# Side-chain changes in an antibody Fv directed at a CdiI immunity protein domain

The site on this CdiI immunity protein domain-containing protein from Streptomycetaceae posed a mixed chemical problem. It consisted mostly of loops, in which aromatic rings and prolines lay among charged side chains and exposed backbone. An antibody Fv had to cover the nonpolar surfaces without leaving buried polar groups short of partners.

Target sequence: MRGCDVPYHLRFFFEYGVDHTPLWPGPPAAPDVDSPYGSPCELERLPISPAIRAELERLCAWYQSSLDWDYPPDPSPWPAEQWELFGQQADAVLETLRHELGDGWVVMDLRKPS

Starting Fv: VH: QVQLQESGPGLVKPSETLSLTCTVSGFSVKFSSGHWVRQAPGKGLEWLGVILGLGRTFYNTPFTSRLTISVDTSKNQFSLKLSSVTAADTAVYYCARGLQWTLDHWGQGTLVTVSS VL: EIVLTQSPDFQSVTPKEKVTITCRASQSVSSDLHWYQQKPDQSPKLLIKHASYLESGIPSRFSGSGSGTDFTLTINSLEAEDAATYYCQQSHYRPWTFGQGTKLEIK

Predicted structure:
């Protein structure tokens, strides 16, 4: 394509209280992934394999355990090693996600603010 | 465009309950955290508490017995109730959206005066 | 509770000068330290997130640095519109806390 088409953007980050997807429509967003209320992408609407969808969901659910929901004043119950392991697995899924989506998509890694 | 707007009475009598509502547009309250921050006249910012997705709340220590934050997803609103107010609760009250542990969008603020 | 102490409390500054504001945490907050600007009669605005990342739409003359307990907000070549109160805020521990603020005025 020699056109001026811009790839669709997704933003990648984990959020407490959002336990099923770490993907958020960027500008420009694909029409099929927009929600009527804006914000996270439902993973079944993305052209990704069930294996990647399951891994993204697992990481979102796992991320929720980094907040002490029963005793909120405390810092995260995750030690540094668990944060490192989570980060490594998130990095791996992001790489595979980018590969599956291909050149029509840009996945912006916003887990660290850019 | 994410926007937040505080609403509620500007005058509250001592010992009564201060009640405010934050109306959010451009984003769903069920996919973000809603925060309340206040600023007494001429003073700095004081974080009051948050309501997270799935409805879990966390309040700053001095307010745990008096503060309630709630959400109404059908109206895209979250709310503050602060009971047993005194003159020390006179402040500008802000609602703000939390995402990635920052307060990236704020309402314009509303002054609440506690006076008999 | 994490206490954030800013320095200075107040500074009268000349346009085009470099301004440095510091924030010290009572214990390490890693990089979970953010900076807000509040102009008179306005709500706060996020400037810098996670110690050093510039929020979208914020002029490049603003920058942040630091980690752990010592953090710095820098304004390179101050402009008149930068007259405001600046707050640091940490999100590493709950409750979230703000510094006491640094007021900048233009000479």
């Amino acid at each position: 394509m020699r056109g001026c088409d811009v790839p669709y953007h997704l933003r990648f980050f984990f959020e407490y209280g959002v336990d099923h997807t770490p993907l958020w429509p960027g500008p420009p967003a694909a029409p099929d992934v927009d929600s009527p209320y804006g914000s996270p992408c439902e993973l079944e609407r993305l052209p990704i394999s069930p294996a990647i969808r399951a891994e993204l969901e697992r990481l979102c659910a796992w991320y929720q355990s980094s907040l002490d929901w029963d005793y909120p004043p405390d810092p995260s119950p995750w030690p540094a090693e668990q944060w490192e392991l989570f980060g490594q697995q998130a990095d791996a899924v992001l790489e595979t996600l980018r590969h599956e989506l291909g050149d029509g998509w840009v996945v912006m890694d916003l887990r660290k603010p850019s | 465009q994410v926007q937040l707007q505080e609403s509620g009475p500007g005058l509250v009598k001592p010992s009564e309950t201060l009640s405010l509502t934050c109306t959010v547009s451009g984003f769903s309250v069920k996919f973000s955290s809603g925060h309340w921050v206040r600023q007494a006249p001429g003073k700095g910012l004081e974080w009051l508490g948050v309501i997270l997705g799935l409805g879990r709340t966390f309040y700053n220590t001095p307010f745990t017995s008096r503060l309630t934050i709630s959400v109404d997803t059908s109206k895209n609103q979250f709310s503050l109730k602060l009971s047993s107010v005194t003159a020390a609760d006179t402040a500008v009250y802000y609602c703000a959206r939390g995402l990635q542990w920052t307060l990236d969008h704020w309402g314009q603020g509303t002054l609440v005066t506690v006076s008999s | 509770e994490i206490v954030l102490t800013q320095s200075p409390d107040f500074q009268s500054v000349t346009p085009k000068e470099k301004v440095t504001i510091t924030c010290r945490a009572s214990q390490s907050v890693s990089s979970d330290l953010h900076w807000y600007q509040q102009k008179p009669d306005q709500s706060p605005k996020l400037l810098i997130k996670h110690a050093s990342y510039l929020e979208s739409g914020i002029p490049s003359r603003f920058s942040g640095s630091g980690s752990g307990t010592d953090f710095t907000l820098t304004i390179n070549s101050l402009e008149a519109e930068d007259a405001a109160t600046y707050y640091c805020q940490q999100s590493h521990y709950r409750p979230w806390t703000f510094g006491q603020g640094t007021k900048l005025e233009i000479k």

All structures and binding effects described here were predicted by computation, and none was measured. Binder residues carry the prefix VH or VL, and residues without a prefix belong to the target. Numbering runs sequentially along each chain and follows no antibody scheme. Each mutant was built on, and compared with, the best design up to that point, called the template.

## VH G53P

VH G53, in CDR-H2, only grazed target Y16, G17 and W69. Changing it to proline was predicted to improve binding, and the mutant became the template. The new ring rested against G17. Proline probably supplied a compact nonpolar surface where the target glycine left room, and it may also have stiffened the loop.

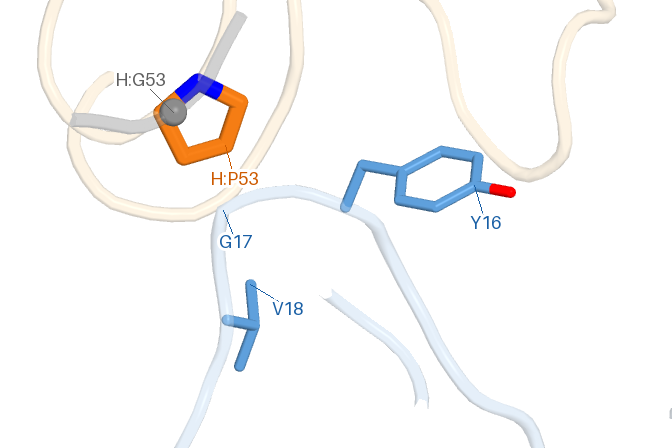
VH G53P near target Y16, G17 and V18, with the old residue in gray, the new one in orange and the target in blue. Dashes in these pictures mark polar contacts in a single prediction; the text follows the consensus of the predictions, so the two can differ.

## VH P53H and VL R94L

Histidine replaced VH P53, which lay against G17, and leucine replaced VL R94, a CDR-L3 residue touching P72. Predicted affinity fell sharply, so the template was kept. No reliable model of the complex emerged. The imidazole may have crowded the target loop, or leucine may have lacked arginine's reach, but the two effects could not be separated.

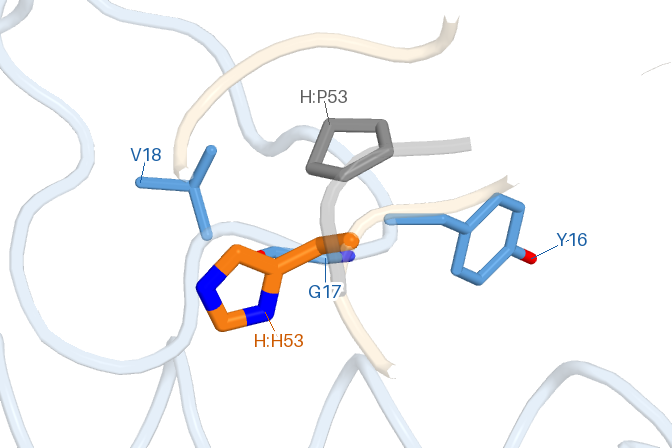
VH P53H beside target Y16, G17 and V18.

## VH P53S and VH F58H

This mutant put serine in place of VH P53, next to G17, and histidine in place of VH F58, whose ring met L67 and P72. The pair was predicted to be severely damaging and was discarded. The Fv could not be placed with confidence. Both changes made CDR-H2 more polar, which plausibly weakened its nonpolar packing.

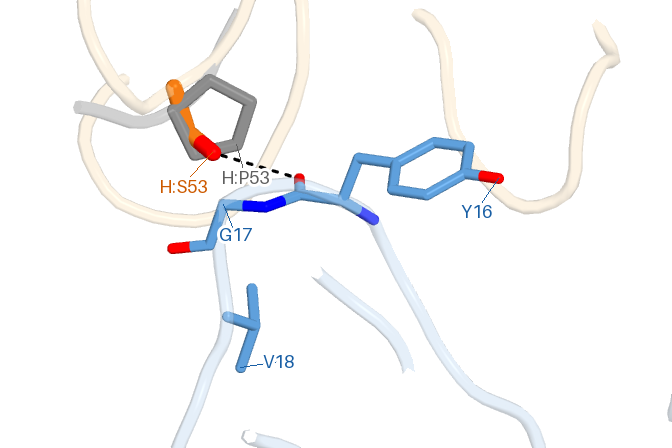
VH P53S with target residues Y16 to V18.

## VH F27S

In CDR-H1, VH F27 leaned on target G38 and was changed to serine. The change was predicted to be tolerated, with binding about level, and was not carried forward. VH S27 formed a main-chain hydrogen bond with the backbone of Y37. Such a bond needs no particular side chain, which suggested that the ring contributed little.

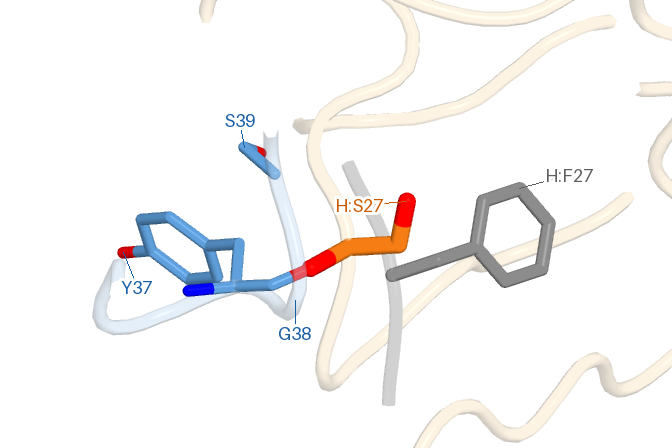
VH F27S alongside target Y37, G38 and S39.

## VH F31Y and VH W101A

VH F31, which contacted V18, W24, S39 and P40, became tyrosine, while VH W101 in CDR-H3, which touched Y16, became alanine. Predicted affinity hardly moved, and the template stood. VH Y31 kept the contacts with W24, S39 and P40, whereas VH A101 made no lasting contact. The tryptophan therefore seemed dispensable, unless a gain from the tyrosine masked its loss.

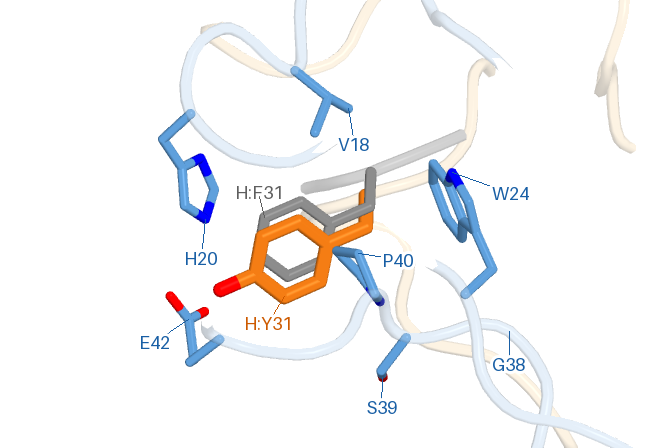
VH F31Y among target residues including V18, W24, S39 and P40.

## VH Q100D and VL R94H

Aspartate was substituted for VH Q100 and histidine for VL R94. The glutamine had packed against F13, hydrogen-bonded to the backbone of L110 and used its own backbone to bond with E15. The arginine had touched P72. Together the changes were expected to hurt binding greatly, and neither was kept. Although the bound arrangement was uncertain, aspartate may have been too short to reach L110 and may have been repelled by E15. The histidine could also have contributed.

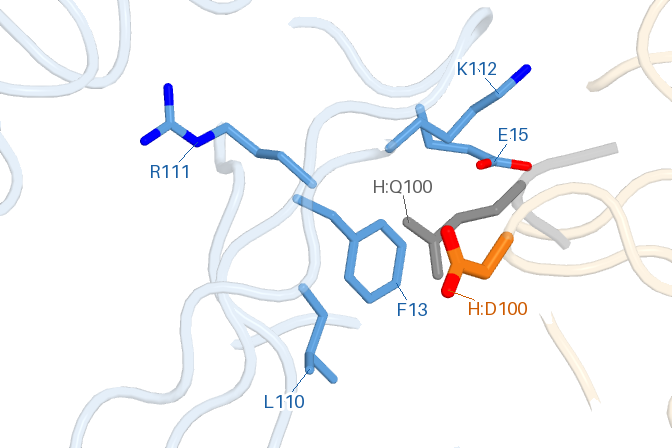
VH Q100D near target F13, E15, L110, R111 and K112.

## VL D32F and VL S91T

VL D32 in CDR-L1, which formed a salt bridge with K112, was changed to phenylalanine. VL S91 in CDR-L3, which had no persistent target contact, was changed to threonine. This combination was predicted to impair binding and was set aside. Neither new residue engaged the target steadily. Loss of the ion pair was the simplest explanation, though an indirect effect of threonine remained possible.

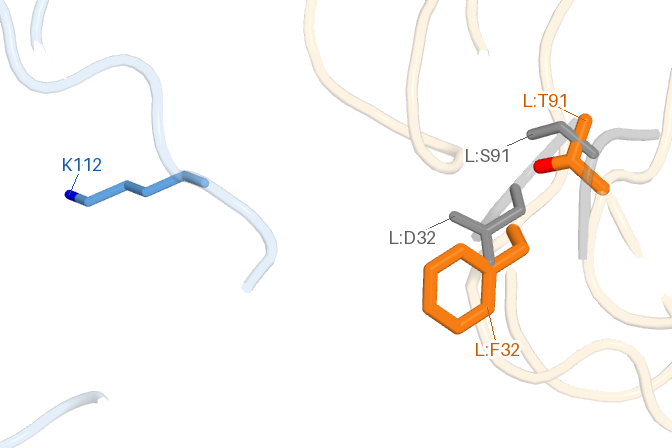
VL D32F and VL S91T with target K112.

## VH G98R

Arginine was introduced at VH G98, a CDR-H3 residue in marginal contact with E15. Predicted affinity fell steeply, and glycine was retained. The mutant gave no dependable binding geometry. Despite the nearby acid, there was probably too little room for arginine, or the loop needed a backbone conformation that favors glycine.

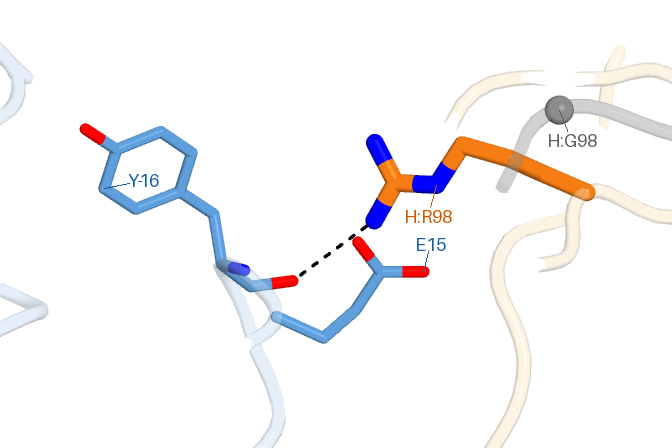
VH G98R next to target E15 and Y16.

## VH G98R and VL Y93E

The same change near E15 was combined with glutamate at VL Y93, whose ring had rested on P75. The pair was predicted to be highly damaging, leaving the template in place. Again the contacts could not be assigned. Because VH G98R alone had caused a large predicted loss, this mutant said little about the glutamate.

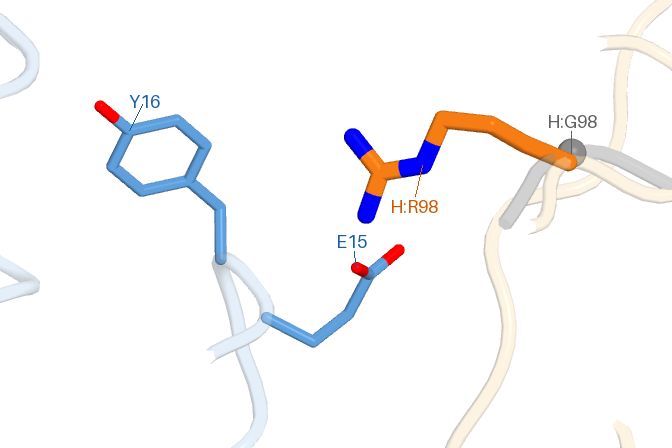
VH G98R, overlaid on the template's pose, with target E15 and Y16.

## VH L99R

VH L99, nestled against F13, E15 and W24, was changed to arginine. This was expected to hurt binding severely and was not adopted. No convincing complex was obtained. The aromatic patch presumably suited a compact hydrocarbon better than a long, charged side chain, even with E15 close by.

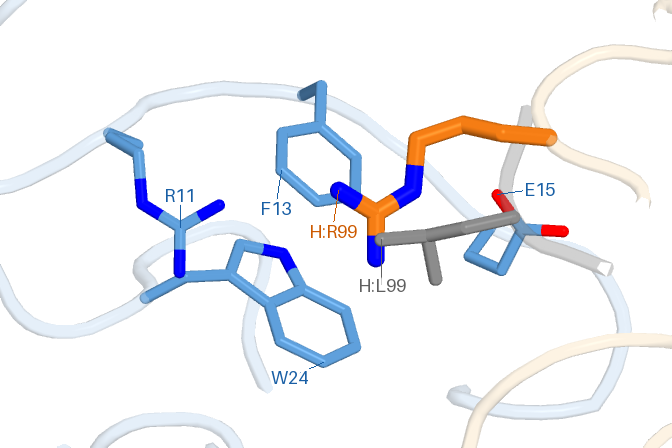
VH L99R amid target R11, F13, E15 and W24.

## VH S32Y and VL P95L

Tyrosine replaced VH S32 in CDR-H1, which just brushed G38, and leucine replaced VL P95 in CDR-L3, which made no consistent contact. Predicted affinity rose substantially, and this mutant became the template. VH Y32 packed against W24 and hydrogen-bonded to the backbone of G38. VL L95 reached P73, as did the unchanged VH F58. The larger side chains apparently filled space at separate parts of the interface, although their individual shares were unknown.

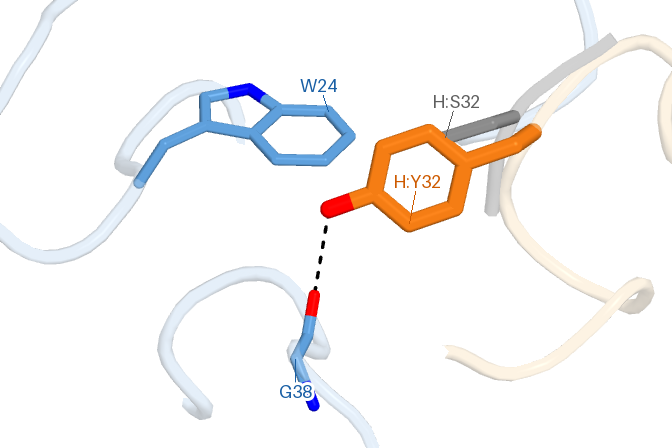
VH S32Y with target W24 and G38.

## VH F27V and VH P53I

VH F27, whose backbone now bonded to that of Y37, became valine, and VH P53, still against G17, became isoleucine. The changes were predicted to impair binding strongly and were dropped. VH V27 touched G38, and VH I53 still met G17. Elsewhere, VH L52 shifted from W69 to P72, VH F31 left H20, and VL R94 lost a hydrogen bond to the D74 backbone. In exchange, VH L54 reached W69 and VL D32 paired with K112.

These mixed shifts did not readily explain so large a loss. Since serine had been tolerated at VH 27 in an earlier template, removal of the proline and its restraint on CDR-H2 was the likelier cause.

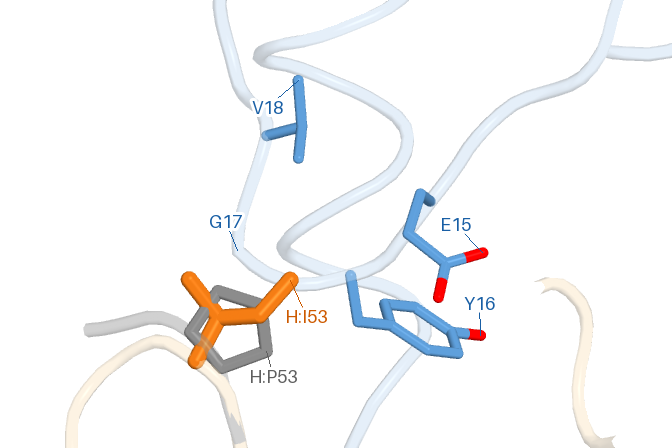
VH P53I beside target E15, Y16, G17 and V18.

## VH L54K and VH W101E

VH L54, lying against G17, was changed to lysine, and VH W101, lying against Y16, to glutamate. The pair was predicted to be advantageous and was carried forward as the template. VH K54 kept the G17 contact and added a salt bridge to D19. VH E101 packed against K112 and formed a salt bridge with it, and VL D32 also paired with that lysine. Meanwhile, VL H50 and VL Y53 lost contact with P113, and VL R94 lost its bond to the D74 backbone. Charge complementarity probably outweighed these losses, but neither change was tested alone.

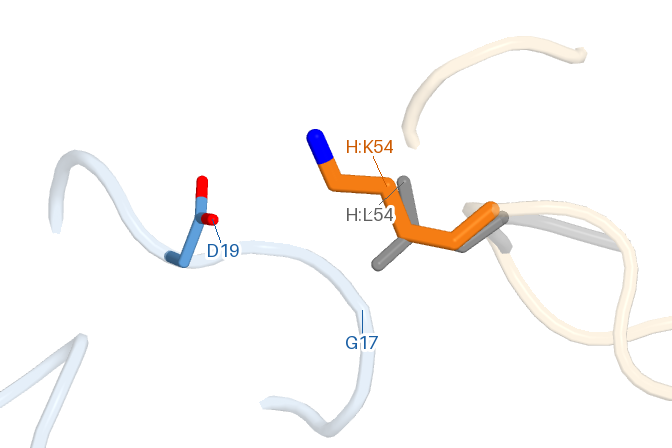
VH L54K near target G17 and D19.

## VH R56D and VH Q100I

Aspartate replaced VH R56, which had hydrogen-bonded to the backbone of W69 and D70 while lying along W69 and P72. Isoleucine replaced VH Q100, the partner of F13, E15 and L110. Predicted affinity fell, and the template was unchanged.

VH D56 retained only the packing with W69. VH I100 touched F13, L110 and K112 and kept the main-chain bond to E15, but the hydrogen bond to L110 was gone. VH L99 also lost E15 and W24, VH F31 traded H20 for W24, and VL H50 gained K112 and P113. The added packing seemingly failed to make up for the hydrogen bonds lost from the target backbone.

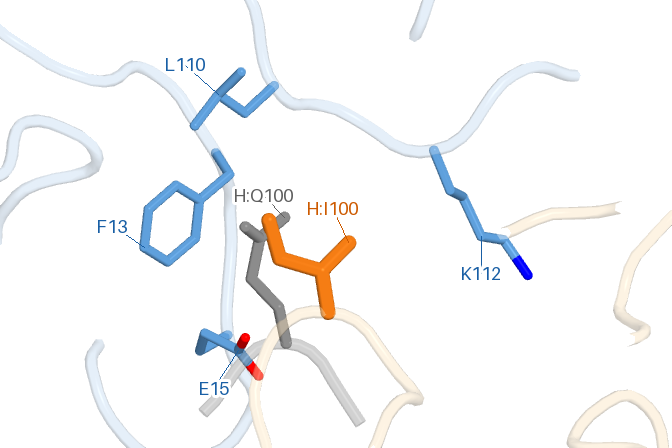
VH Q100I with target F13, E15, L110 and K112.

## VH L99F

Phenylalanine took the place of VH L99, which contacted F13, E15 and W24. The change was expected to hurt binding, so leucine stayed. VH F99 met both aromatic residues but no longer touched E15. Taken with the arginine mutant, this suggested that the position depended on leucine's size and shape as well as its hydrophobicity.

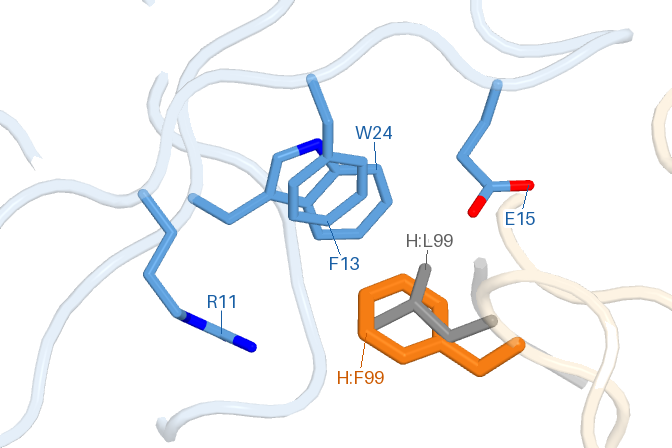
VH L99F among target R11, F13, E15 and W24.

## The resulting design and the site's preferences

The best design carried VH S32Y, VH G53P, VH L54K, VH W101E and VL P95L, and it was predicted to bind far better than the starting Fv.

Best Fv: VH: QVQLQESGPGLVKPSETLSLTCTVSGFSVKFYSGHWVRQAPGKGLEWLGVILPKGRTFYNTPFTSRLTISVDTSKNQFSLKLSSVTAADTAVYYCARGLQETLDHWGQGTLVTVSS VL: EIVLTQSPDFQSVTPKEKVTITCRASQSVSSDLHWYQQKPDQSPKLLIKHASYLESGIPSRFSGSGSGTDFTLTINSLEAEDAATYYCQQSHYRLWTFGQGTKLEIK

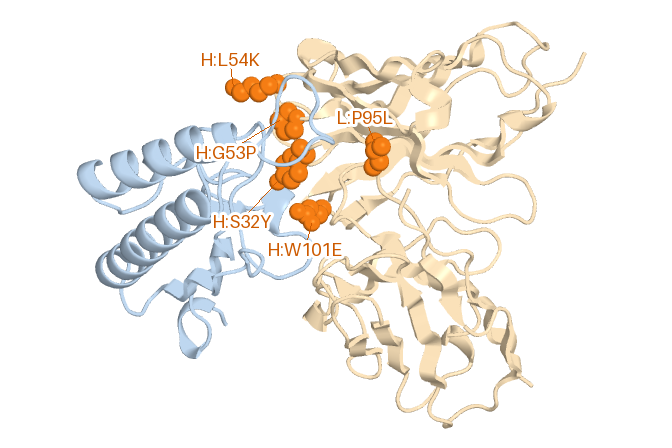
The whole complex, with the target in pale blue, the Fv in pale orange and the side chains that differ from the start as orange spheres.

The predictions favored closely fitted nonpolar contacts. These came from leucine at VH 99 against F13 and W24, aromatic rings at VH 31 and VH 32 around W24, S39 and P40, and proline at VH 53 against G17. VH L52, VH F58, VL R94 and VL L95 covered the loop bearing W69, P72 and P73. Long hydrogen-bond donors at VH 56 and VH 100 suited the exposed target backbone. The preferred charges were a lysine at VH 54 facing D19 and acids at VH 101 and VL 32 facing K112. Many of these preferences rested on paired changes or modelled contacts alone.

The predictions argued against arginine in place of VH G98, larger residues at VH 99, and combinations that removed VH P53, the hydrogen-bond donors or VL D32. The aromatic rings at VH 27 and VH 101 appeared expendable. Overall, new charge was favored where it could reach an opposite charge without disturbing the tightly packed positions.